User: The target is a peroxiredoxin C-terminal domain-containing protein from Acariformes.

Target sequence: MLDANASNTLTVRAVFIIGPEKKVRAVISYPASTGRNFDEILRVVDSLQVTDKKQGLVTPVEWKVGGEYLVKPGCDAPKDARVVPLPSGKEYLKFTKGGD

Starting nanobody, numbered sequentially along the chain: QVQLQESGGGLVQAGSSLRLACAATGSTSSIHLMGWYRQAPGKQRGMVAIIFIDGITDYADSVKGRFTISRDNAKNTVYLQMNSLKPEDTATYYCHALTLPNRGGRYEVNFYWGQGTQVTVSS

A model of the two together, with the target as the first chain:
């Protein structure tokens, strides 16, 4: 399980997200004048947990918990994936809710 | 809405270089990729080079090793460095952007095109 971990200094605040293998998976650094957003920390944890379990998926730009995932190019898409045609003819955009 | 402003086209001799630029303005926070397409008379518009928000690139085989796409994230501007130009590279070059606005957990997909800039390579 991924856990958030924060170091508390008066000039810089950082949140370290540590994976179940005790390795740093993400660092979110804040200036001392900016409070942490714990909803954002949990969003990053949720993304990491899903994409660790389903190696062919990523969370796209502006992703929110409960939203669609993007299928990595070259990876098998779920049968129900929503494929968006591109002008290049390439299948870079396949979306899924991640049910399978 | 995203607006794309192209620059850098022109007439050059074979073997020369050109650098195209495309600046994206407007609602740019949801840009997923940008790139360049080209269309010669009587041909279909075809992909030349694209760059994803994470820096991954893809190129048409006909331009690999000669063209390089790059992005200045601070300016939302992409560049196409075109080296060793050939007459076969003559075309109208269009900047392209793809955005993924999120509507309640569902991604919309929007495509944007620049007005085109002419590149002519004389032998």
């Amino acid at each position: 399980m991924l856990d958030a971990n924060a170091s508390n200094t008066l000039t810089v605040r950082a949140v370290f997200i540590i994976g179940p293998e005790k390795k740093v998976r993400a660092v979110i650094s804040y200036p001392a004048s900016t409070g942490r957003n714990f909803d954002e920390i949990l969003r990053v944890v949720d993304s990491l947990q899903v994409t660790d379990k389903k190696q062919g998926l990523v969370t796209p730009v502006e992703w929110k918990v409960g939203g669609e995932y993007l299928v990595k190019p070259g990876c098998d898409a779920p049968k129900d994936a929503r494929v968006v045609p591109l002008p290049s003819g390439k299948e870079y955009l396949k979306f899924t809710k991640g049910g399978d | 809405q995203v607006q794309l402003q192209e620059s850098g086209g022109g007439l050059v001799q074979a073997g020369s270089s050109l650098r195209l630029a495309c600046a994206a303005t407007g609602s740019t926070s949801s840009i997923h990729l940008m790139g360049w397409y080209r269309q010669a008379p009587g041909k279909q518009r075809g992909m030349v080079a694209i760059i994803f928000i994470d820096g991954i690139t893809d190129y048409a085989d006909s331009v690999k090793g000669r063209f390089t796409i790059s992005r200045d994230n601070a300016k939302n501007t992409v560049y196409l460095q075109m080296n060793s130009l050939k007459p076969e590279d003559t075309a109208t070059y269009y900047c392209h952007a793809l955005t993924l606005p999120n509507r309640g957990g569902r991604y919309e997909v929007n495509f944007y095109w620049g007005q085109g800039t002419q590149v002519t390579v004389s032998s």

Advisor: Nothing here is measured: the structures and all effects on binding are a model's predictions.

User: What does p.Phe52Gln do in the nanobody's CDR2?

Advisor: It makes a far poorer predicted binder. In the starting design, Phe52 rests against the target's Tyr92, and with glutamine the model cannot place the nanobody reliably. A flexible, polar amide is probably a weak replacement for a ring lying against another ring. The starting design remains the parent.

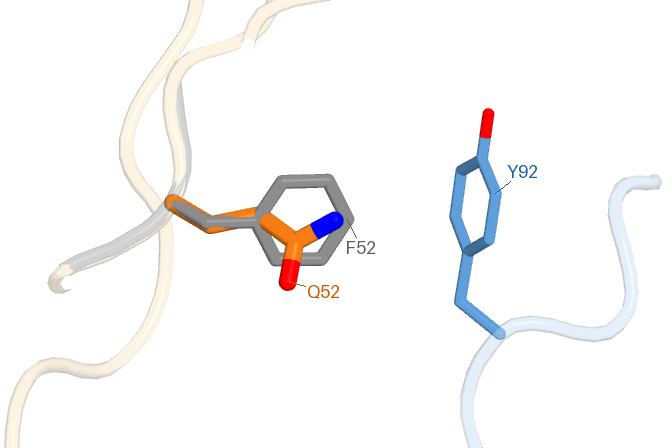
The p.Phe52Gln substitution is overlaid on the parent's pose near target Tyr92, with the old side chain gray, the new one orange and target residues blue. Only one of the repeated predictions is pictured each time, with dashes for its possible hydrogen bonds; the text follows the consensus of the predictions, so the two can differ.

User: And p.Phe111Asn, in CDR3?

Advisor: This candidate ranks better and becomes the parent. Phe111 touches the target's Leu86 and Pro87, while the smaller asparagine keeps only Pro87. Elsewhere, binder Leu33 reaches Leu86, binder Met47 meets target Lys90, and binder Asn102 hydrogen-bonds to the backbone of target Glu62, although binder Tyr37 loses its bond to the backbone of target Ser88. Removing the ring may let the surrounding residues settle more comfortably.

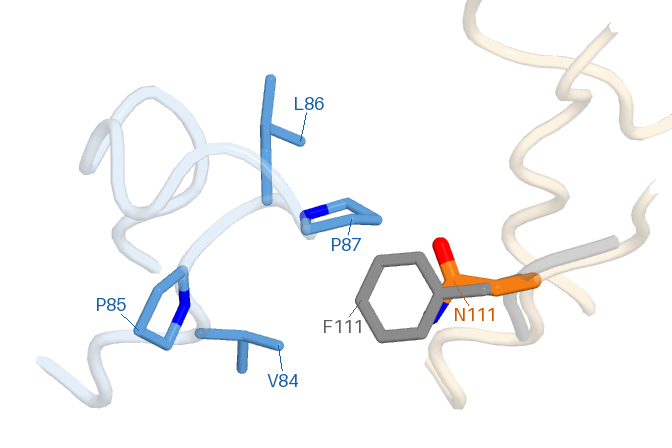
The p.Phe111Asn substitution is shown with target Val84, Pro85, Leu86 and Pro87.

User: How does p.Tyr107Gly fare, also in CDR3?

Advisor: Computed binding goes down sharply, so the parent stays. Tyr107 lies against the target's Pro60, Glu68 and Phe95, hydrogen-bonds to the backbone of Val61, Glu62 and Trp63, and uses its own backbone to bond with Glu68 and Arg82. With glycine, no dependable complex emerges. Losing both ring and hydroxyl probably removes an anchor and loosens the loop.

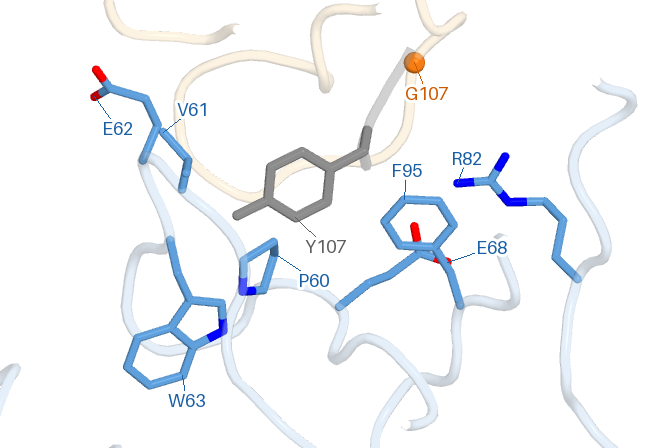
The p.Tyr107Gly substitution appears among target Pro60, Val61, Glu62, Trp63, Glu68, Arg82 and Phe95.

User: What if p.Tyr107Gly comes with p.Val109Ile?

Advisor: The pair comes out far behind the parent in the prediction, again with an uncertain binding position. The parent's Val109, in CDR3, sits against the target's Val84, Leu93 and Phe95. Isoleucine keeps that hydrophobic character but does not make up for the missing tyrosine. Since glycine alone is so damaging, this says little about isoleucine itself.

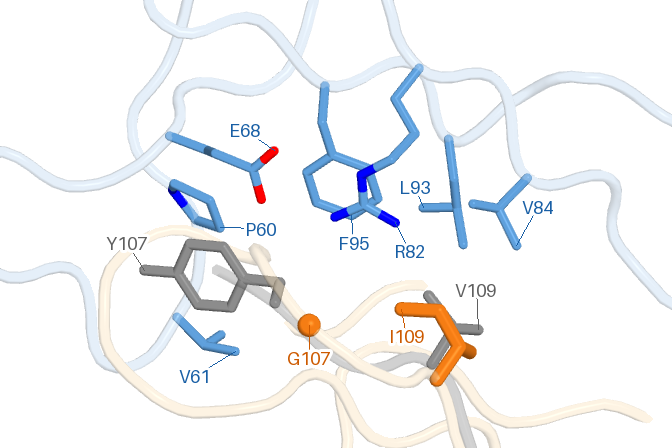
The p.Tyr107Gly and p.Val109Ile substitutions are overlaid on the parent's pose by target Pro60, Val61, Glu68, Arg82, Val84, Leu93 and Phe95.

User: What about p.Ser30Asn in CDR1?

Advisor: It is predicted to be harmless but no help, and is not kept. Serine only grazes the target's Val61, and asparagine brushes Val61 and Glu62. Binder Tyr37 regains its bond to target Ser88, while binder Met47 leaves target Lys90. Position 30 seems too peripheral for this polar exchange to matter.

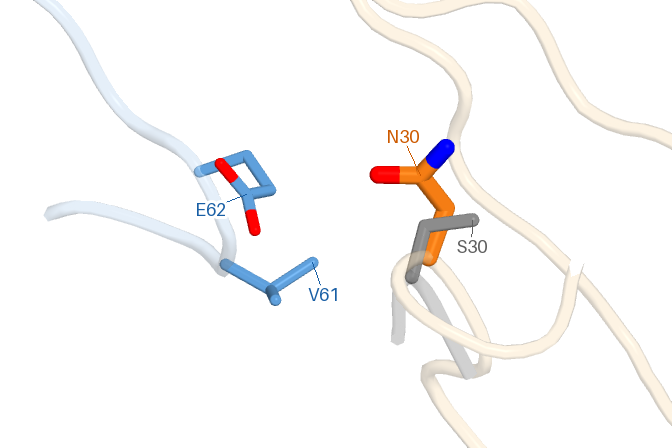
The p.Ser30Asn substitution is shown beside target Val61 and Glu62.

User: How do p.Asp58Tyr in CDR2 and p.Arg106Asn in CDR3 do together?

Advisor: They rank worse and are dropped. Asp58 forms a salt bridge with the target's Lys90 and a hydrogen bond with Tyr92, which tyrosine trades for simple contact with Tyr92. Asparagine at 106 removes a positive charge close to target Arg82, but also gives up contact with it and merely skims Glu68. Binder Leu33 and Val109 also lose target Leu86 and Leu93, respectively. The lost salt bridge is a plausible cause, though either substitution could be responsible.

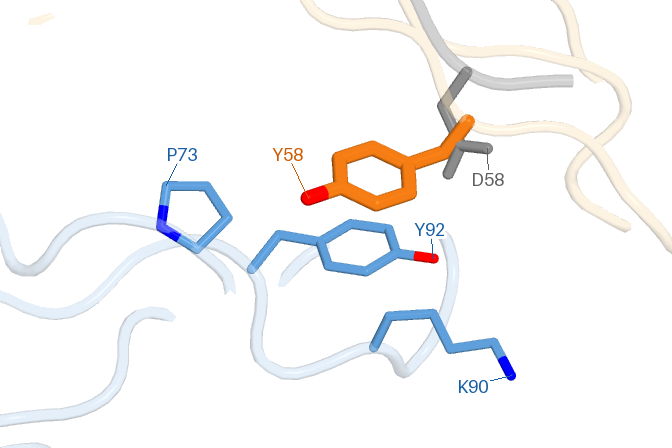
The p.Asp58Tyr substitution is shown with target Pro73, Lys90 and Tyr92.

User: And p.Ile56Met in CDR2 with p.Arg106Tyr?

Advisor: This is a better predicted binder, and both substitutions pass into the new parent. Ile56 has no consistent partner, whereas the longer methionine reaches the target's Pro73 and Tyr92. Tyrosine at 106 stays against target Arg82 and replaces the like-charge pairing with a hydrogen bond. Binder Asp58 also nestles against Tyr92, while binder Tyr107 loses its bond to target Val61. Both substitutions look chemically suitable, but this candidate cannot divide the credit.

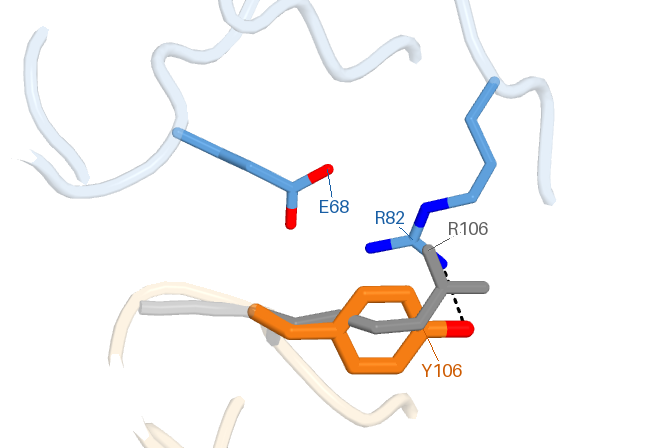
The p.Arg106Tyr substitution is shown with target Glu68 and Arg82.

User: What happens with p.Pro101Val in CDR3?

Advisor: Computed binding goes up a great deal, making this the parent. Neither proline nor valine has lasting contact with the target. Binder Tyr107 recovers its bond to the backbone of target Val61 but no longer leans on Trp63, and binder Ile53 loses touch with Val61. These shifts do not explain so large a gain. Possibly, releasing proline's backbone constraint lets CDR3 take a more suitable shape.

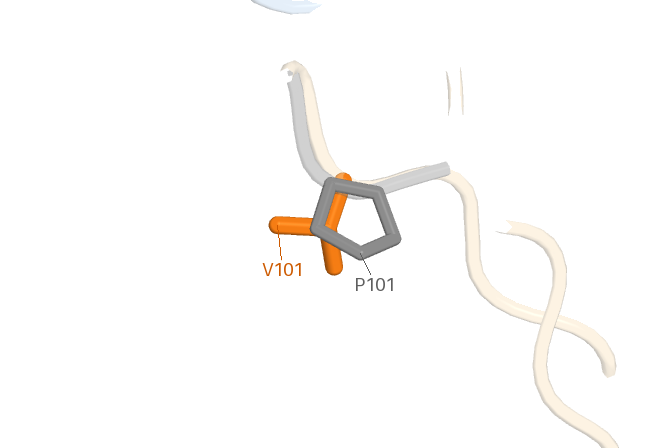
The p.Pro101Val substitution is shown, with no target residue near enough to draw.

User: What does p.Leu98Val do in the same loop?

Advisor: The prediction is about level, and the parent keeps leucine. Leu98 rests on the target's Leu93, while the shorter valine only brushes Leu86 and Leu93. Binder Tyr107 also loses some contact with target Glu68. Close packing at 98 appears dispensable, at least while the residue stays hydrophobic.

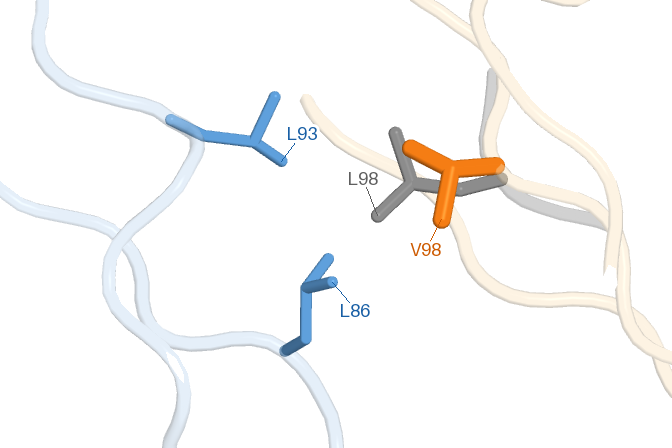
The p.Leu98Val substitution is shown beside target Leu86 and Leu93.

User: How about p.Phe52Met with p.Val109Phe?

Advisor: That candidate comes out behind in the prediction and is set aside. Position 52 moves from the target's Tyr92 to Leu93. Phenylalanine at 109 keeps target Val84 and adds Pro85, but abandons Leu93 and Phe95. Binder His32 picks up Leu93, while binder Asn111 loses target Pro87. The ring may be too bulky for valine's place, although the change at 52 could also account for the decline.

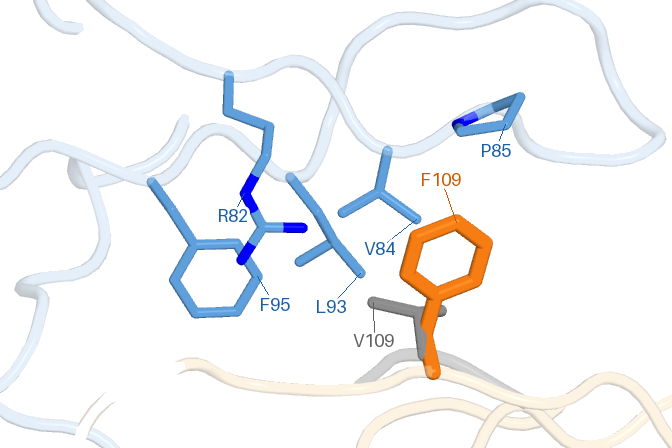
The p.Val109Phe substitution appears among target Arg82, Val84, Pro85, Leu93 and Phe95.

User: And p.Leu100Val with p.Tyr106Arg, both in CDR3?

Advisor: Together they rank far worse, so neither is kept. Valine still touches the target's Phe95, as leucine does. Arginine gains a salt bridge with target Glu68, but loses tyrosine's hydrogen bond to Arg82 and puts like charges together again. Binder Leu33, Met47 and Met56 also shed contacts. Repulsion may outweigh the salt bridge, but the shorter residue at 100 could matter too.

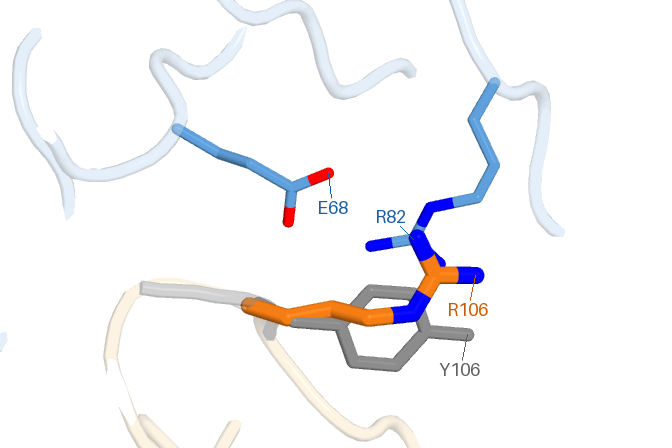
The p.Tyr106Arg substitution is shown with target Glu68 and Arg82.

User: What about p.His96Lys, at the base of CDR3?

Advisor: It is predicted to be very harmful, and the parent stands. His96 sits against the target's Pro87, and with lysine the model finds no trustworthy arrangement of the complex. A compact ring probably suits this proline better than a long, charged chain, which is costly to bury.

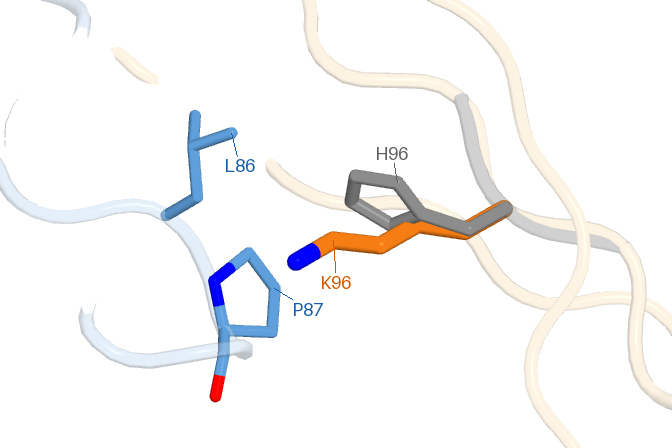
The p.His96Lys substitution is overlaid on the parent's pose near target Leu86 and Pro87.

User: What does combining p.Leu100Val and p.Val109Phe give?

Advisor: It gives a much poorer predicted binder, which is not carried forward. Position 100 now loses its hold on the target's Phe95. Phenylalanine at 109 touches target Arg82, Val84 and Phe95 but not Leu93. Binder Leu98 shifts from Leu93 to Leu86, and binder Tyr106 loses its bond to Arg82. Shrinking one side chain while enlarging the other seems to upset the fit, though neither is tested alone.

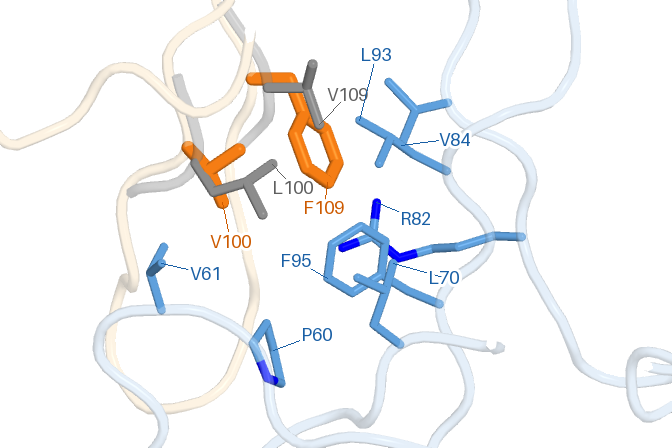
The p.Val109Phe and p.Leu100Val substitutions appear with target Pro60, Val61, Leu70, Arg82, Val84, Leu93 and Phe95.

User: How does p.Leu33Val in CDR1 fare with p.Asn102Asp in CDR3?

Advisor: Computed binding goes down steeply, leaving the parent in place. Valine falls short of the target's Leu86, which Leu33 reaches. Aspartate loses Asn102's hydrogen bond to the backbone of target Glu62 and only grazes Lys64. Binder Asn111 also parts from target Pro87. Aspartate lacks the amide's hydrogen-bond donor and brings negative charge near a glutamate, so both substitutions may contribute.

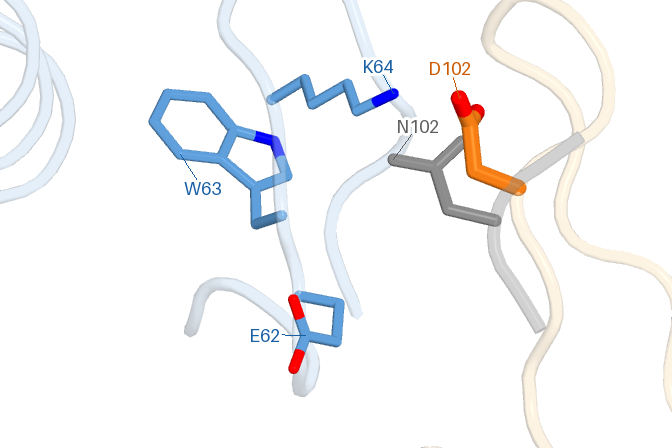
The p.Asn102Asp substitution is shown beside target Glu62, Trp63 and Lys64.

User: And p.Met56Glu?

Advisor: It ranks about the same, and methionine stays. Glutamate gives up methionine's contacts with the target's Pro73 and Tyr92 and finds no regular partner. Those contacts therefore seem to add little, which suggests that the earlier paired gain owes more to Tyr106.

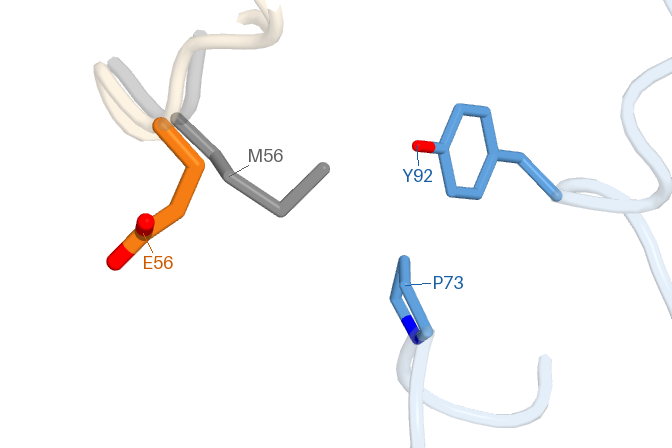
The p.Met56Glu substitution is shown with target Pro73 and Tyr92.

User: What about its CDR2 neighbor, with p.Thr57Ile?

Advisor: Computed binding is essentially unchanged, and so is the parent. Neither threonine nor isoleucine engages the target consistently, so the added hydrophobic surface presumably has nothing to work against.

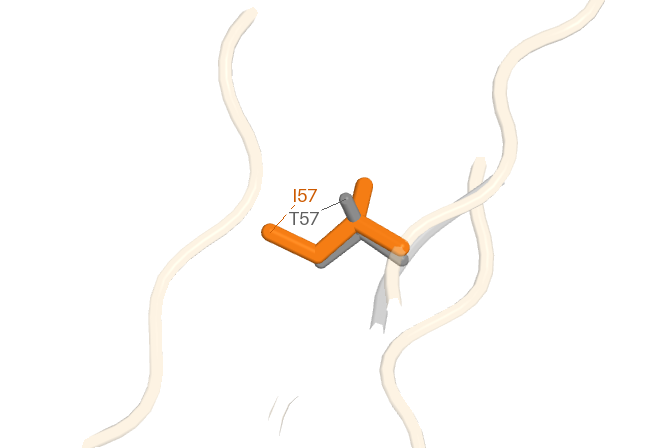
The p.Thr57Ile substitution is shown, with no target residue within drawing range.

User: How do p.Leu100Ile and p.Tyr107Gln do together?

Advisor: The candidate ranks worse and is not adopted. Isoleucine keeps the target's Phe95 and adds Pro60. Glutamine preserves tyrosine's contacts with target Pro60, Glu68 and Phe95, along with the bonds made through its backbone. However, it bonds to the backbone of Glu68 in place of Val61 and Trp63, and binder Asn102 loses its bond to target Glu62. Glutamine may only partly reproduce tyrosine's reach, though isoleucine's share is unknown.

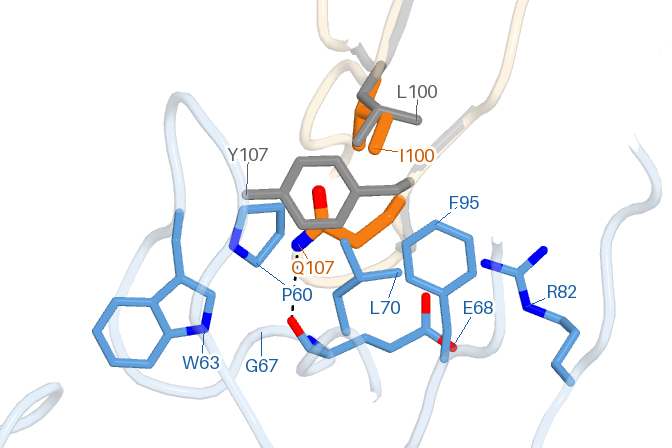
The p.Tyr107Gln and p.Leu100Ile substitutions appear among target Pro60, Trp63, Gly67, Glu68, Leu70, Arg82 and Phe95.

User: What does p.Leu33Pro do?

Advisor: It comes out behind in the prediction, so leucine stays. Proline makes only glancing contact with the target's Leu86, where leucine sits firmly. Binder Ile50 also loses target Tyr92, and binder Asn111 loses target Pro87. As with valine, shorter reach is a likely problem, and proline may distort the backbone too.

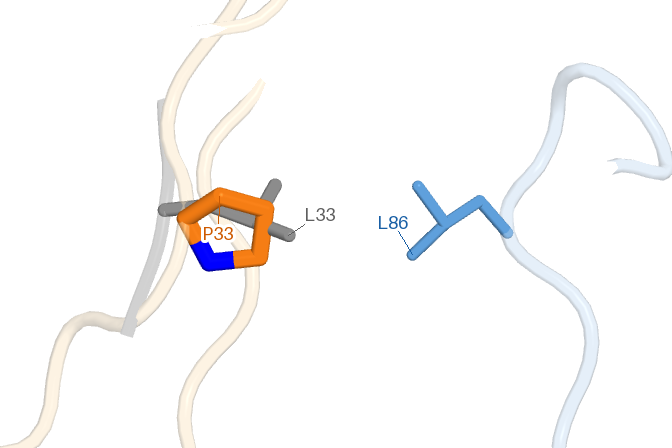
The p.Leu33Pro substitution is shown beside target Leu86.

User: And p.Phe52Leu with p.Leu100Ala?

Advisor: The pair is a poorer predicted binder and is discarded. Leucine at 52 still meets the target's Tyr92, but alanine at 100 scarcely reaches Phe95. Binder Val109 loses target Leu93 and Phe95, and binder Met47 loses target Lys90. Trimming both side chains probably thins the hydrophobic packing, with no way to apportion the effect.

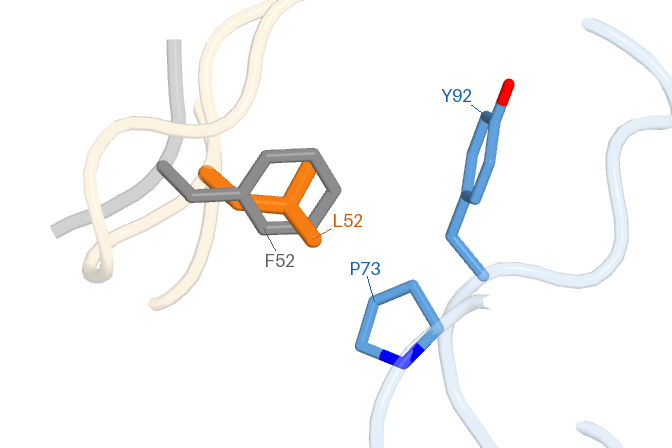
The p.Phe52Leu substitution is shown with target Pro73 and Tyr92.

User: Which design is best overall?

Advisor: The one carrying p.Ile56Met, p.Pro101Val, p.Arg106Tyr and p.Phe111Asn. It is a far better predicted binder than the starting nanobody, and its interface is modelled with confidence.

Final sequence: QVQLQESGGGLVQAGSSLRLACAATGSTSSIHLMGWYRQAPGKQRGMVAIIFIDGMTDYADSVKGRFTISRDNAKNTVYLQMNSLKPEDTATYYCHALTLVNRGGYYEVNNYWGQGTQVTVSS

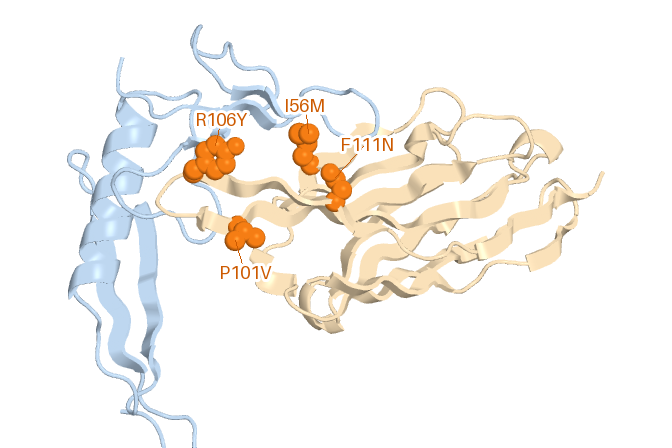
The whole final complex shows the target in pale blue, the binder in pale orange and the side chains that differ from the start as orange spheres.

User: What does this target want from a binder?

Advisor: The predictions favor a CDR3 anchored by Tyr107, with its ring against the target's Pro60, Glu68 and Phe95 and hydrogen bonds to the target's backbone. Single substitutions also support the rings of binder Phe52 against target Tyr92 and binder His96 against target Pro87, and the reach of binder Leu33 toward target Leu86. Binder position 111 does better with asparagine than phenylalanine, and 101 much better with valine than proline, despite lacking steady target contact.

Paired substitutions give less certain support to binder Leu100 and Val109 on the hydrophobic patch formed by target Val84, Leu93 and Phe95. The same holds for a neutral Tyr106 beside target Arg82, an acidic Asp58 opposite target Lys90, and the amide of Asn102 at the backbone of target Glu62. Binder positions 30, 56, 57 and 98 tolerate the substitutions tried.

The predictions argue against glycine at binder position 107, glutamine at 52, lysine at 96 and proline at 33 or 101. More tentatively, they disfavor shortening Leu100, putting a bulky ring at 109, and placing positive charge next to the target's Arg82.